# Editing a nanobody against a *Hylemonella gracilis* protein

The target was an AP2 domain-containing protein from *Hylemonella gracilis*, possibly a single domain of it. Its site combined an exposed stretch near the N-terminus with one face of a later helix.

Target sequence: MNIHLENAFPVGKYLVSPLTRQTESGRYTAHVSIRSGRGQATHDRVLGFFPEFGTRESALQYAAVEGQRWLSQRHCNA

Starting nanobody: QVQLQESGGGLVQPGGSLRLSCAASGTTVGNLILGWYRQAPGKERELVASIAFDDYTYYAESVEGRFTISRDNVKNTLYLQMNSLKPEDTAMYYCRDFIRGSWGQGTQVTVSS

Co-folded model of the target and the binder:
Amino acid sequence: MNIHLENAFPVGKYLVSPLTRQTESGRYTAHVSIRSGRGQATHDRVLGFFPEFGTRESALQYAAVEGQRWLSQRHCNA
Amino acid sequence: QVQLQESGGGLVQPGGSLRLSCAASGTTVGNLILGWYRQAPGKERELVASIAFDDYTYYAESVEGRFTISRDNVKNTLYLQMNSLKPEDTAMYYCRDFIRGSWGQGTQVTVSS
Repeated sequence: MNIHLENAFPVGKYLVSPLTRQTESGRYTAHVSIRSGRGQATHDRVLGFFPEFGTRESALQYAAVEGQRWLSQRHCNA
Repeated sequence: QVQLQESGGGLVQPGGSLRLSCAASGTTVGNLILGWYRQAPGKERELVASIAFDDYTYYAESVEGRFTISRDNVKNTLYLQMNSLKPEDTAMYYCRDFIRGSWGQGTQVTVSS
């Protein structure tokens, strides 16, 4: 089984990339890379989440939703 | 598995309009982060428009103001309304599920006099 670095999708000026890796027990971790460009620099942040998932798709879905939610909270207030 | 099927492409004159459809099966479009890509001959696929959580939309600069992405959860269908079409919009158009990485087969849009 290949671990896929999934395609990024834009949220405003940010690029949100959900990520997953299969653990030794066969479960899937959830992480999200959030990348922004500002002037001449790019800033990358990776968020990791505690839940693990039974499928690659559920981990990626969780990461995508939580990544976008994280960005929304920063716009409205932390 | 999620399956995606595009339709609605065709030959159209500059200034014309088309509406592309992407029918999804295997899940609901409301649970998907979806996008439209296009690929002109000899070029890489490029993201044209996307719709994400809470119907958050994105458009490439080249199509902003002319194209509108939307989805209909009842019909389980993603749409791309394309207005004011230009010859540079000529390409194969694909819908994609960002989470599962699924692609449709594509639908050709040709803008020519």

Numbering runs sequentially along each chain, not by an antibody scheme. All structures and binding outcomes here were computed, and none was measured.

The nanobody, initially the working design, gathered nonpolar side chains around target Phe9 and Pro10, while its Phe53 and Ile99 lay against the helix.

## 1. Asp54→Tyr

Binder Asp54, in CDR2, had no steady target contact. With tyrosine there, binding was predicted to be poorer. The mutant could not be placed reliably, and the contacts offered no explanation.

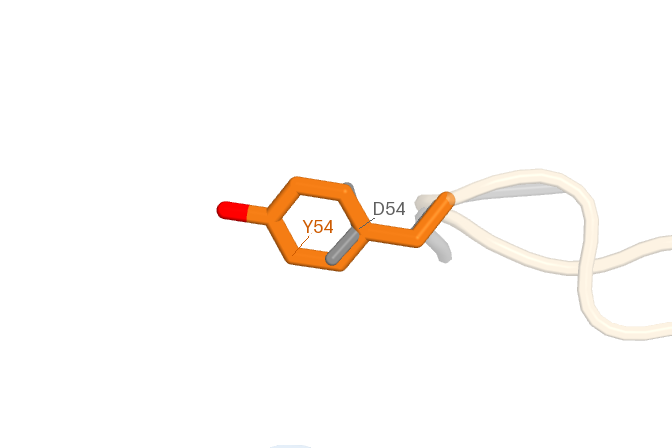
Asp54→Tyr overlaid on the earlier pose, with the old side chain gray and the new one orange; target residues, blue in close-ups, are too distant to appear. Each close-up shows one of several predicted models, with close polar atoms joined by dashes; the text counts only contacts that most of the models share.

## 2. Ala52→Asp + Phe98→Thr + Arg100→Tyr

Binder Ala52 touched target Phe9, Phe98 covered Ala8 and Phe9, and Arg100 met Glu57. Introduced together, the edits severely compromised predicted affinity. No dependable pose emerged. Placing a charge beside target Phe9 while removing an aromatic partner may have spoiled that nonpolar patch.

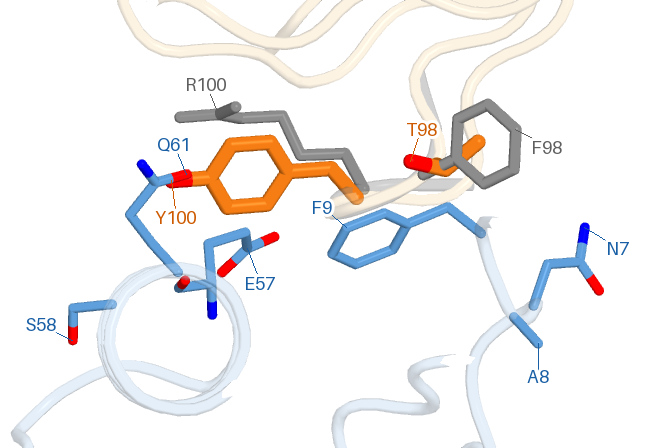
Phe98→Thr and Arg100→Tyr overlaid on the earlier pose, near target Ala8, Phe9 and Glu57.

## 3. Tyr56→Val + Tyr58→His + Arg96→His

Binder Tyr56 rested on target Val11 and Gly12, hydrogen-bonding to the Gly12 backbone. Tyr58 lay on target Pro10, and Arg96 grazed Asn7. All told, this mutant bound more strongly in the model and became the working design.

Val56 only brushed target Gln68, while His58 kept the Pro10 contact. His96 packed against target Glu6 and hydrogen-bonded to its backbone, and binder Phe98 gained a backbone hydrogen bond to Asn7. This new grip may have outweighed the lost tyrosine contacts, although no edit was tested alone.

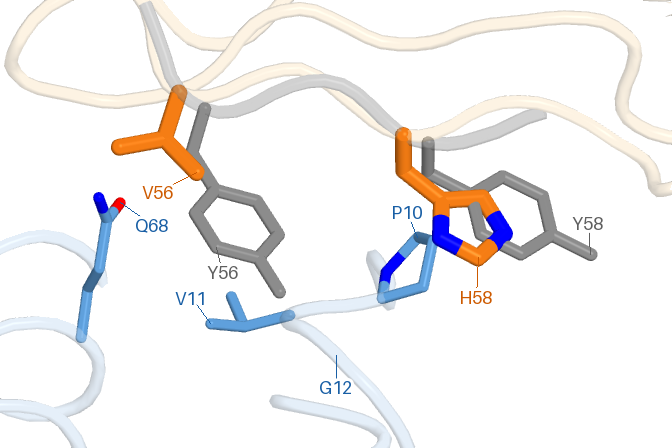
Tyr56→Val and Tyr58→His near target Pro10, Val11, Gly12 and Gln68.

## 4. His96→Ala

Binder His96, in CDR3, held target Glu6. With alanine substituted, binding was expected to be much poorer. Ala96 made no steady contact, and Phe98 lost its bond to target Asn7, though binder Trp103 picked up Leu5. The histidine probably helped secure CDR3 along the target's N-terminal stretch.

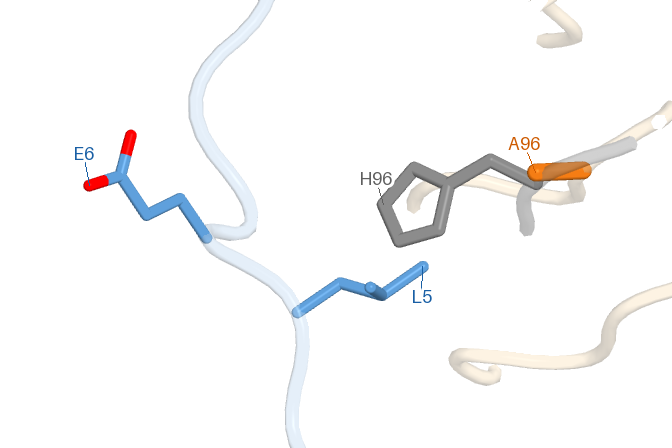
His96→Ala beside target Leu5 and Glu6.

## 5. Leu32→Tyr

Binder Leu32, in CDR1, lacked a lasting target contact. Introduced there, tyrosine sharply reduced predicted affinity. The pose was uncertain, and no lost contact accounted for the result; the larger ring may have disturbed the loop.

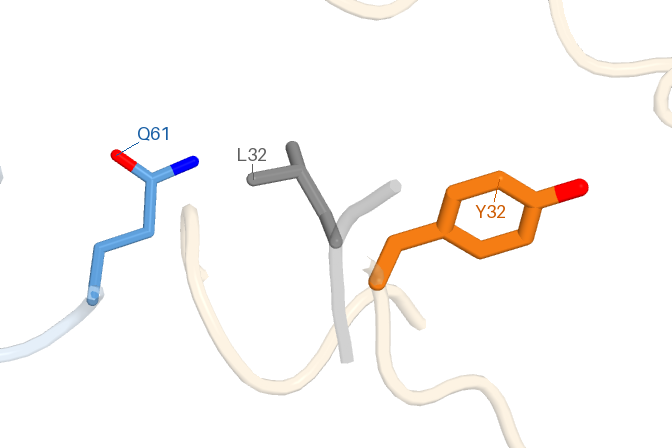
Leu32→Tyr near target Gln61.

## 6. Leu32→Ala + Phe53→Trp + Phe98→Ile

Binder Leu32 made no steady contact, Phe53 lay on target Val65 and Gln68, and Phe98 spanned Asn7 to Phe9. Both phenylalanines also made backbone hydrogen bonds. Overall, the mutant was predicted to bind far more weakly. It found no convincing pose. All three replacements were hydrophobic, suggesting that shape mattered too.

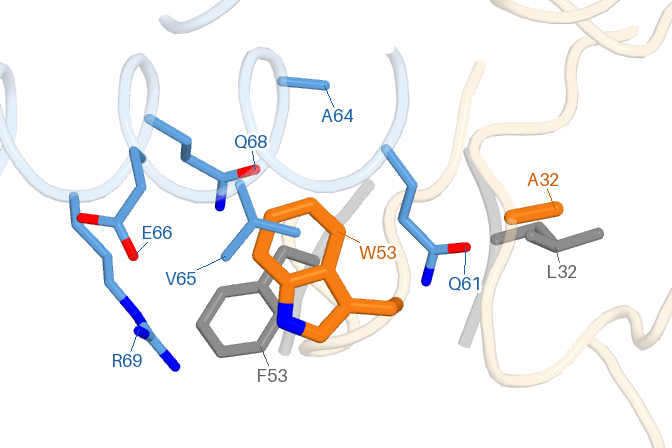
Phe53→Trp and Leu32→Ala overlaid on the earlier pose, near target Gln61, Val65 and Gln68.

## 7. Ile99→Thr

Binder Ile99 packed against target Leu60 and Gln61. If threonine replaced it, the model indicated, binding would be much poorer. No trustworthy pose resulted. Threonine keeps the β-branch but is smaller and polar, and probably covered Leu60 less well.

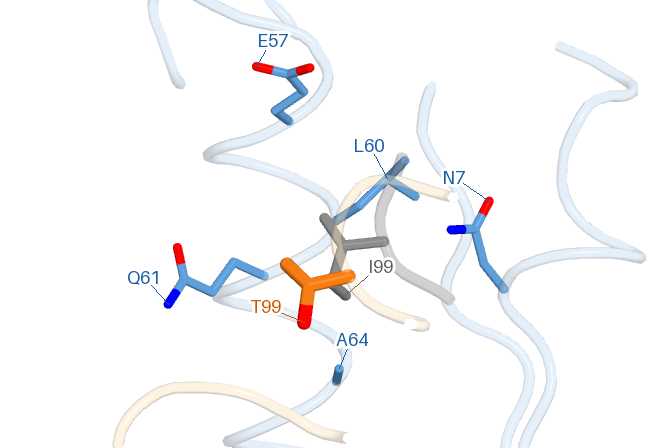
Ile99→Thr near target Leu60 and Gln61.

## 8. Ile33→Pro

Binder Ile33, in CDR1, touched target Phe9. Introduced into the binder, proline improved predicted affinity, and this mutant became the working design. Pro33 touched the same residue, so its contacts did not explain the gain. Its ring restricts the backbone and may have steadied CDR1 while still offering a nonpolar surface.

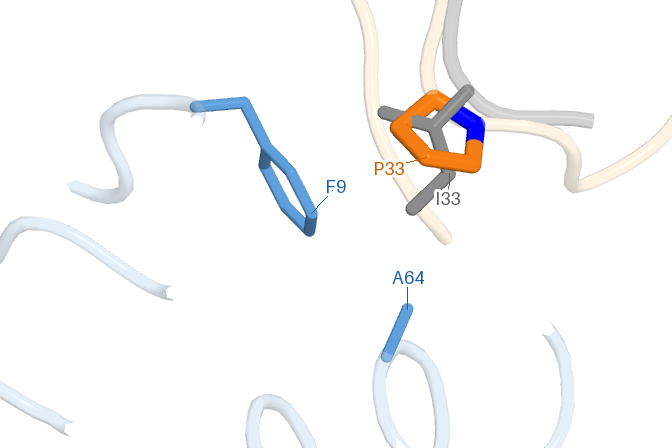
Ile33→Pro near target Phe9 and Ala64.

## 9. Phe53→Tyr + Ile99→Thr + Arg100→Tyr

Binder Phe53 now lay across target Val65, Gln68 and Arg69. Ile99 touched Glu57, Leu60 and Gln61, with a backbone hydrogen bond to Asn7, and Arg100 met Glu57. Taken together, the edits weakened computed binding.

The pose shifted. Tyr53 moved to target Gln61, Tyr62 and Val65; Thr99 left Leu60 and hydrogen-bonded to Gln61; Tyr100 stayed on Glu57. Binder Pro33 and Ala52 lost target Phe9, and binder Leu47 lost Pro10. New contacts, including a hydrogen bond from binder Tyr37 to the Pro10 backbone, apparently did not compensate.

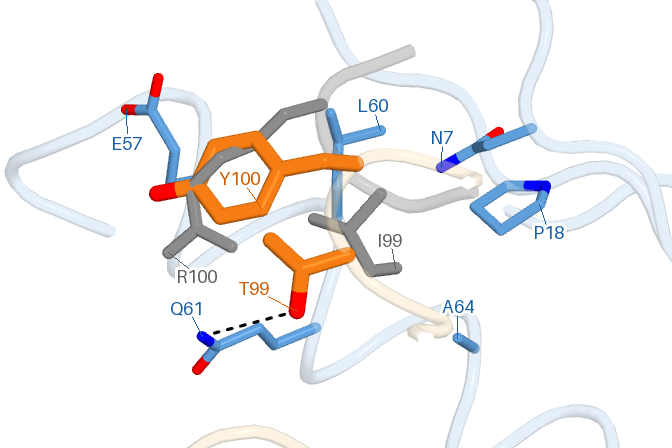
Ile99→Thr and Arg100→Tyr near target Glu57, Leu60 and Gln61.

## 10. Phe53→Leu + Ile99→Val + Arg100→Lys

These binder positions lined the target helix, Phe53 at one end and Ile99 and Arg100 toward the other. With all three edits made, binding was expected to be much poorer. Leu53 lost target Arg69 and Val99 lost Glu57, although the backbone hydrogen bonds survived and Lys100 formed a salt bridge with Glu57. The ion pair seemingly could not offset the thinner packing.

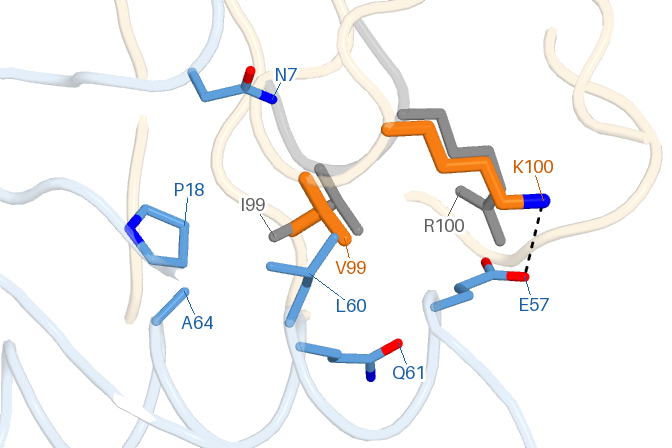
Ile99→Val and Arg100→Lys near target Glu57, Leu60 and Gln61.

## 11. Leu32→Ile + Pro33→Arg + Phe53→His

In the working design, binder Leu32 touched target Gln61, Pro33 touched Phe9, and Phe53 covered Val65, Gln68 and Arg69. In combination, the edits greatly lowered predicted affinity.

Ile32 merely grazed target Gln61, His53 retained only Val65, and binder Ala52 lost Phe9. Arg33 kept Phe9 and hydrogen-bonded to target Gln68, as did binder Asp54, while binder Asn31 gained a backbone bond to Gln61. Trading packing for polar contacts was plausibly the cost.

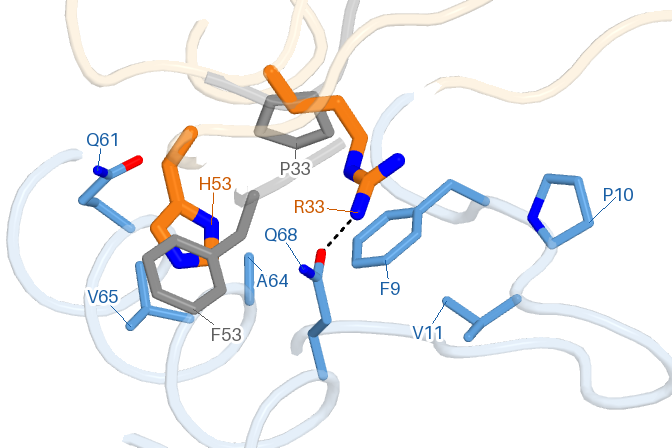
Phe53→His and Pro33→Arg near target Phe9, Val65 and Gln68.

## 12. Pro33→Val + Ile99→Val + Gly101→Arg

Binder Pro33 sat on target Phe9, Ile99 bridged Asn7 and the helix, and Gly101 skimmed Glu6 and Asn7. All told, the mutant bound far more weakly in the model.

Val33 kept target Phe9, and Arg101 touched Asn7 and hydrogen-bonded to the Pro18 backbone. However, binder Phe98 and Val99 both lost their bonds to Asn7, and Phe53 exchanged target Arg69 for Ala64. Arginine may have crowded CDR3, though the valines could also have contributed.

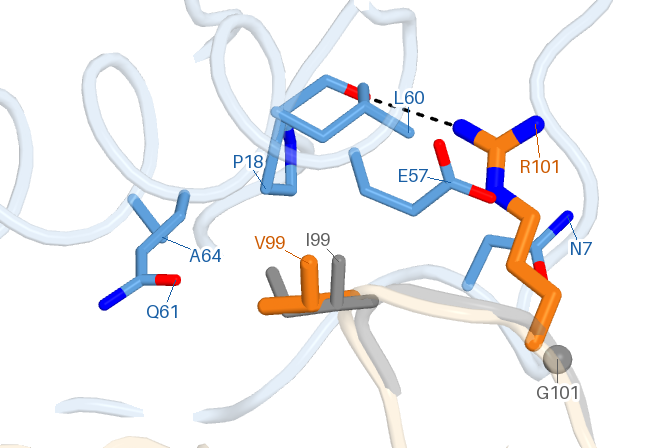
Ile99→Val and Gly101→Arg near target Asn7, Pro18, Leu60 and Gln61.

## 13. Phe53→Asp

Binder Phe53 covered target Val65, Gln68 and Arg69. With aspartate in its place, binding was predicted to be much poorer. The complex had no reliable pose. Despite the nearby positive charge of Arg69, this patch appeared to favor a broad nonpolar ring.

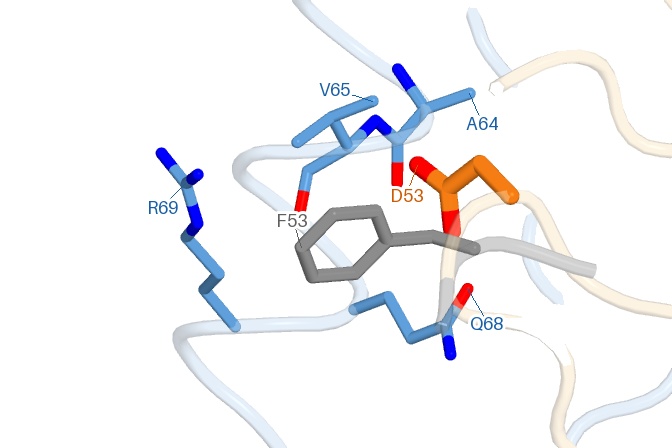
Phe53→Asp overlaid on the earlier pose, near target Val65, Gln68 and Arg69.

## 14. Arg100→Thr

Binder Arg100 lay against target Glu57. Introduced alone, threonine compromised predicted affinity. Thr100 scarcely reached the glutamate, suggesting that arginine's length, and perhaps its positive charge, had helped.

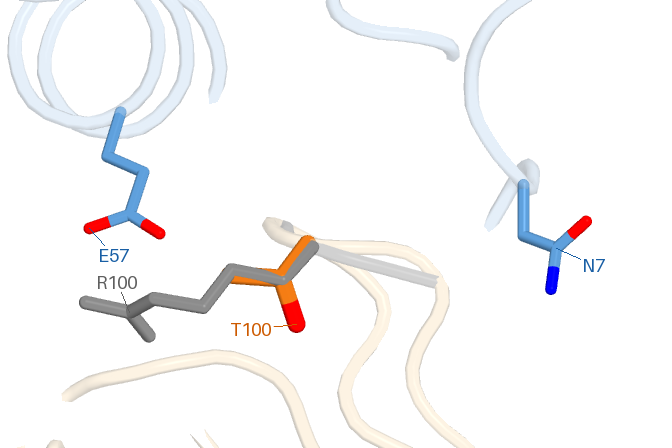
Arg100→Thr near target Asn7 and Glu57.

## 15. Pro33→Ile + Ala52→Asn + His58→Tyr

Binder Pro33 and Ala52 both met target Phe9, and His58 rested on Pro10. Altogether, the mutant was computed to bind far more weakly. Its placement was unresolved. Reversing the helpful proline edit probably contributed, and a larger, polar residue at 52 may have suited Phe9 poorly.

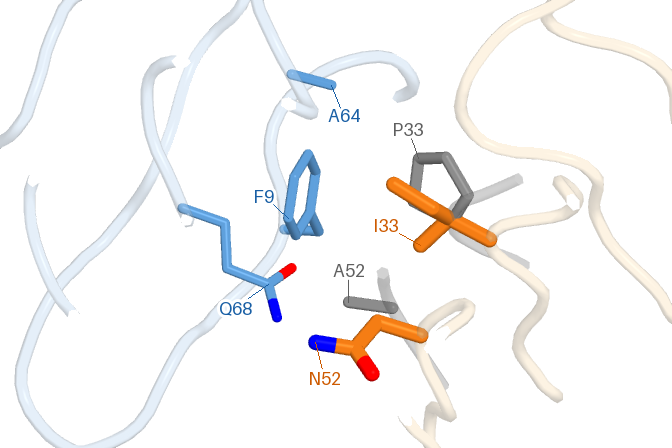
Pro33→Ile and Ala52→Asn overlaid on the earlier pose, near target Phe9, Ala64 and Gln68.

## 16. Phe98→Leu

Binder Phe98 packed along target Asn7, Ala8 and Phe9, with a backbone hydrogen bond to Asn7. If leucine took its place, predicted binding was much poorer. No credible pose remained. As threonine and isoleucine had also fared badly in combinations, the flat aromatic ring probably mattered.

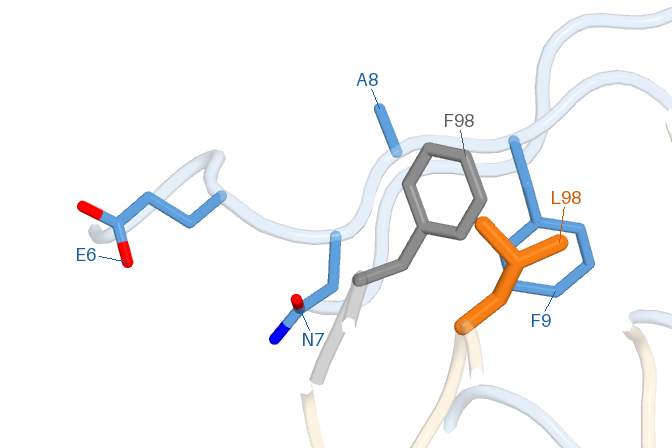
Phe98→Leu beside target Glu6, Asn7, Ala8 and Phe9.

## What the target wanted

The best design was mutant 8, carrying Ile33→Pro + Tyr56→Val + Tyr58→His + Arg96→His. It was predicted to bind far better than the starting nanobody, with moderate confidence in its interface.

Final sequence: QVQLQESGGGLVQPGGSLRLSCAASGTTVGNLPLGWYRQAPGKERELVASIAFDDVTHYAESVEGRFTISRDNVKNTLYLQMNSLKPEDTAMYYCHDFIRGSWGQGTQVTVSS

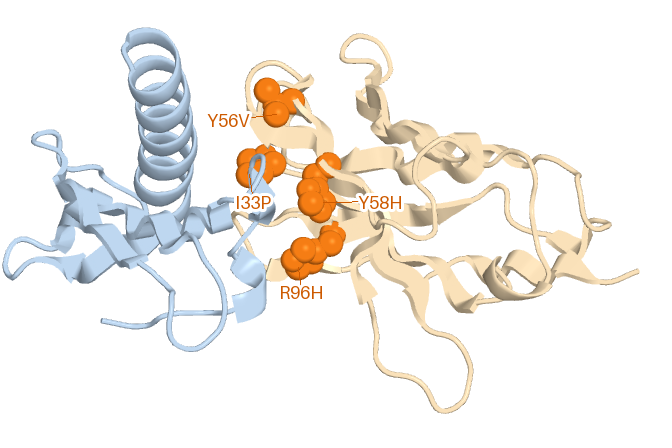
The final complex, with the target pale blue, the binder pale orange and side chains that differ from the start as orange spheres.

Along the target's N-terminal stretch, the predictions favored binder His96 against Glu6, backbone hydrogen bonds to Asn7, and nonpolar cover for Phe9 from aromatic Phe98, rigid Pro33 and small Ala52. Binder Leu47 and His58 covered target Pro10. Along the helix, they favored an aromatic ring at binder 53 over Val65 to Arg69, isoleucine at 99 against Leu60 and Gln61, and a long arginine at 100 beside Glu57.

The predictions argued against shrinking binder positions 96 and 98 to 100, putting aspartate at 53, or adding tyrosine at 32 or 54. Evidence against polar residues at 52 and bulk at 101 came only from combined edits. New hydrogen bonds or a salt bridge did not rescue mutants that gave up close packing on Phe9 or the helix.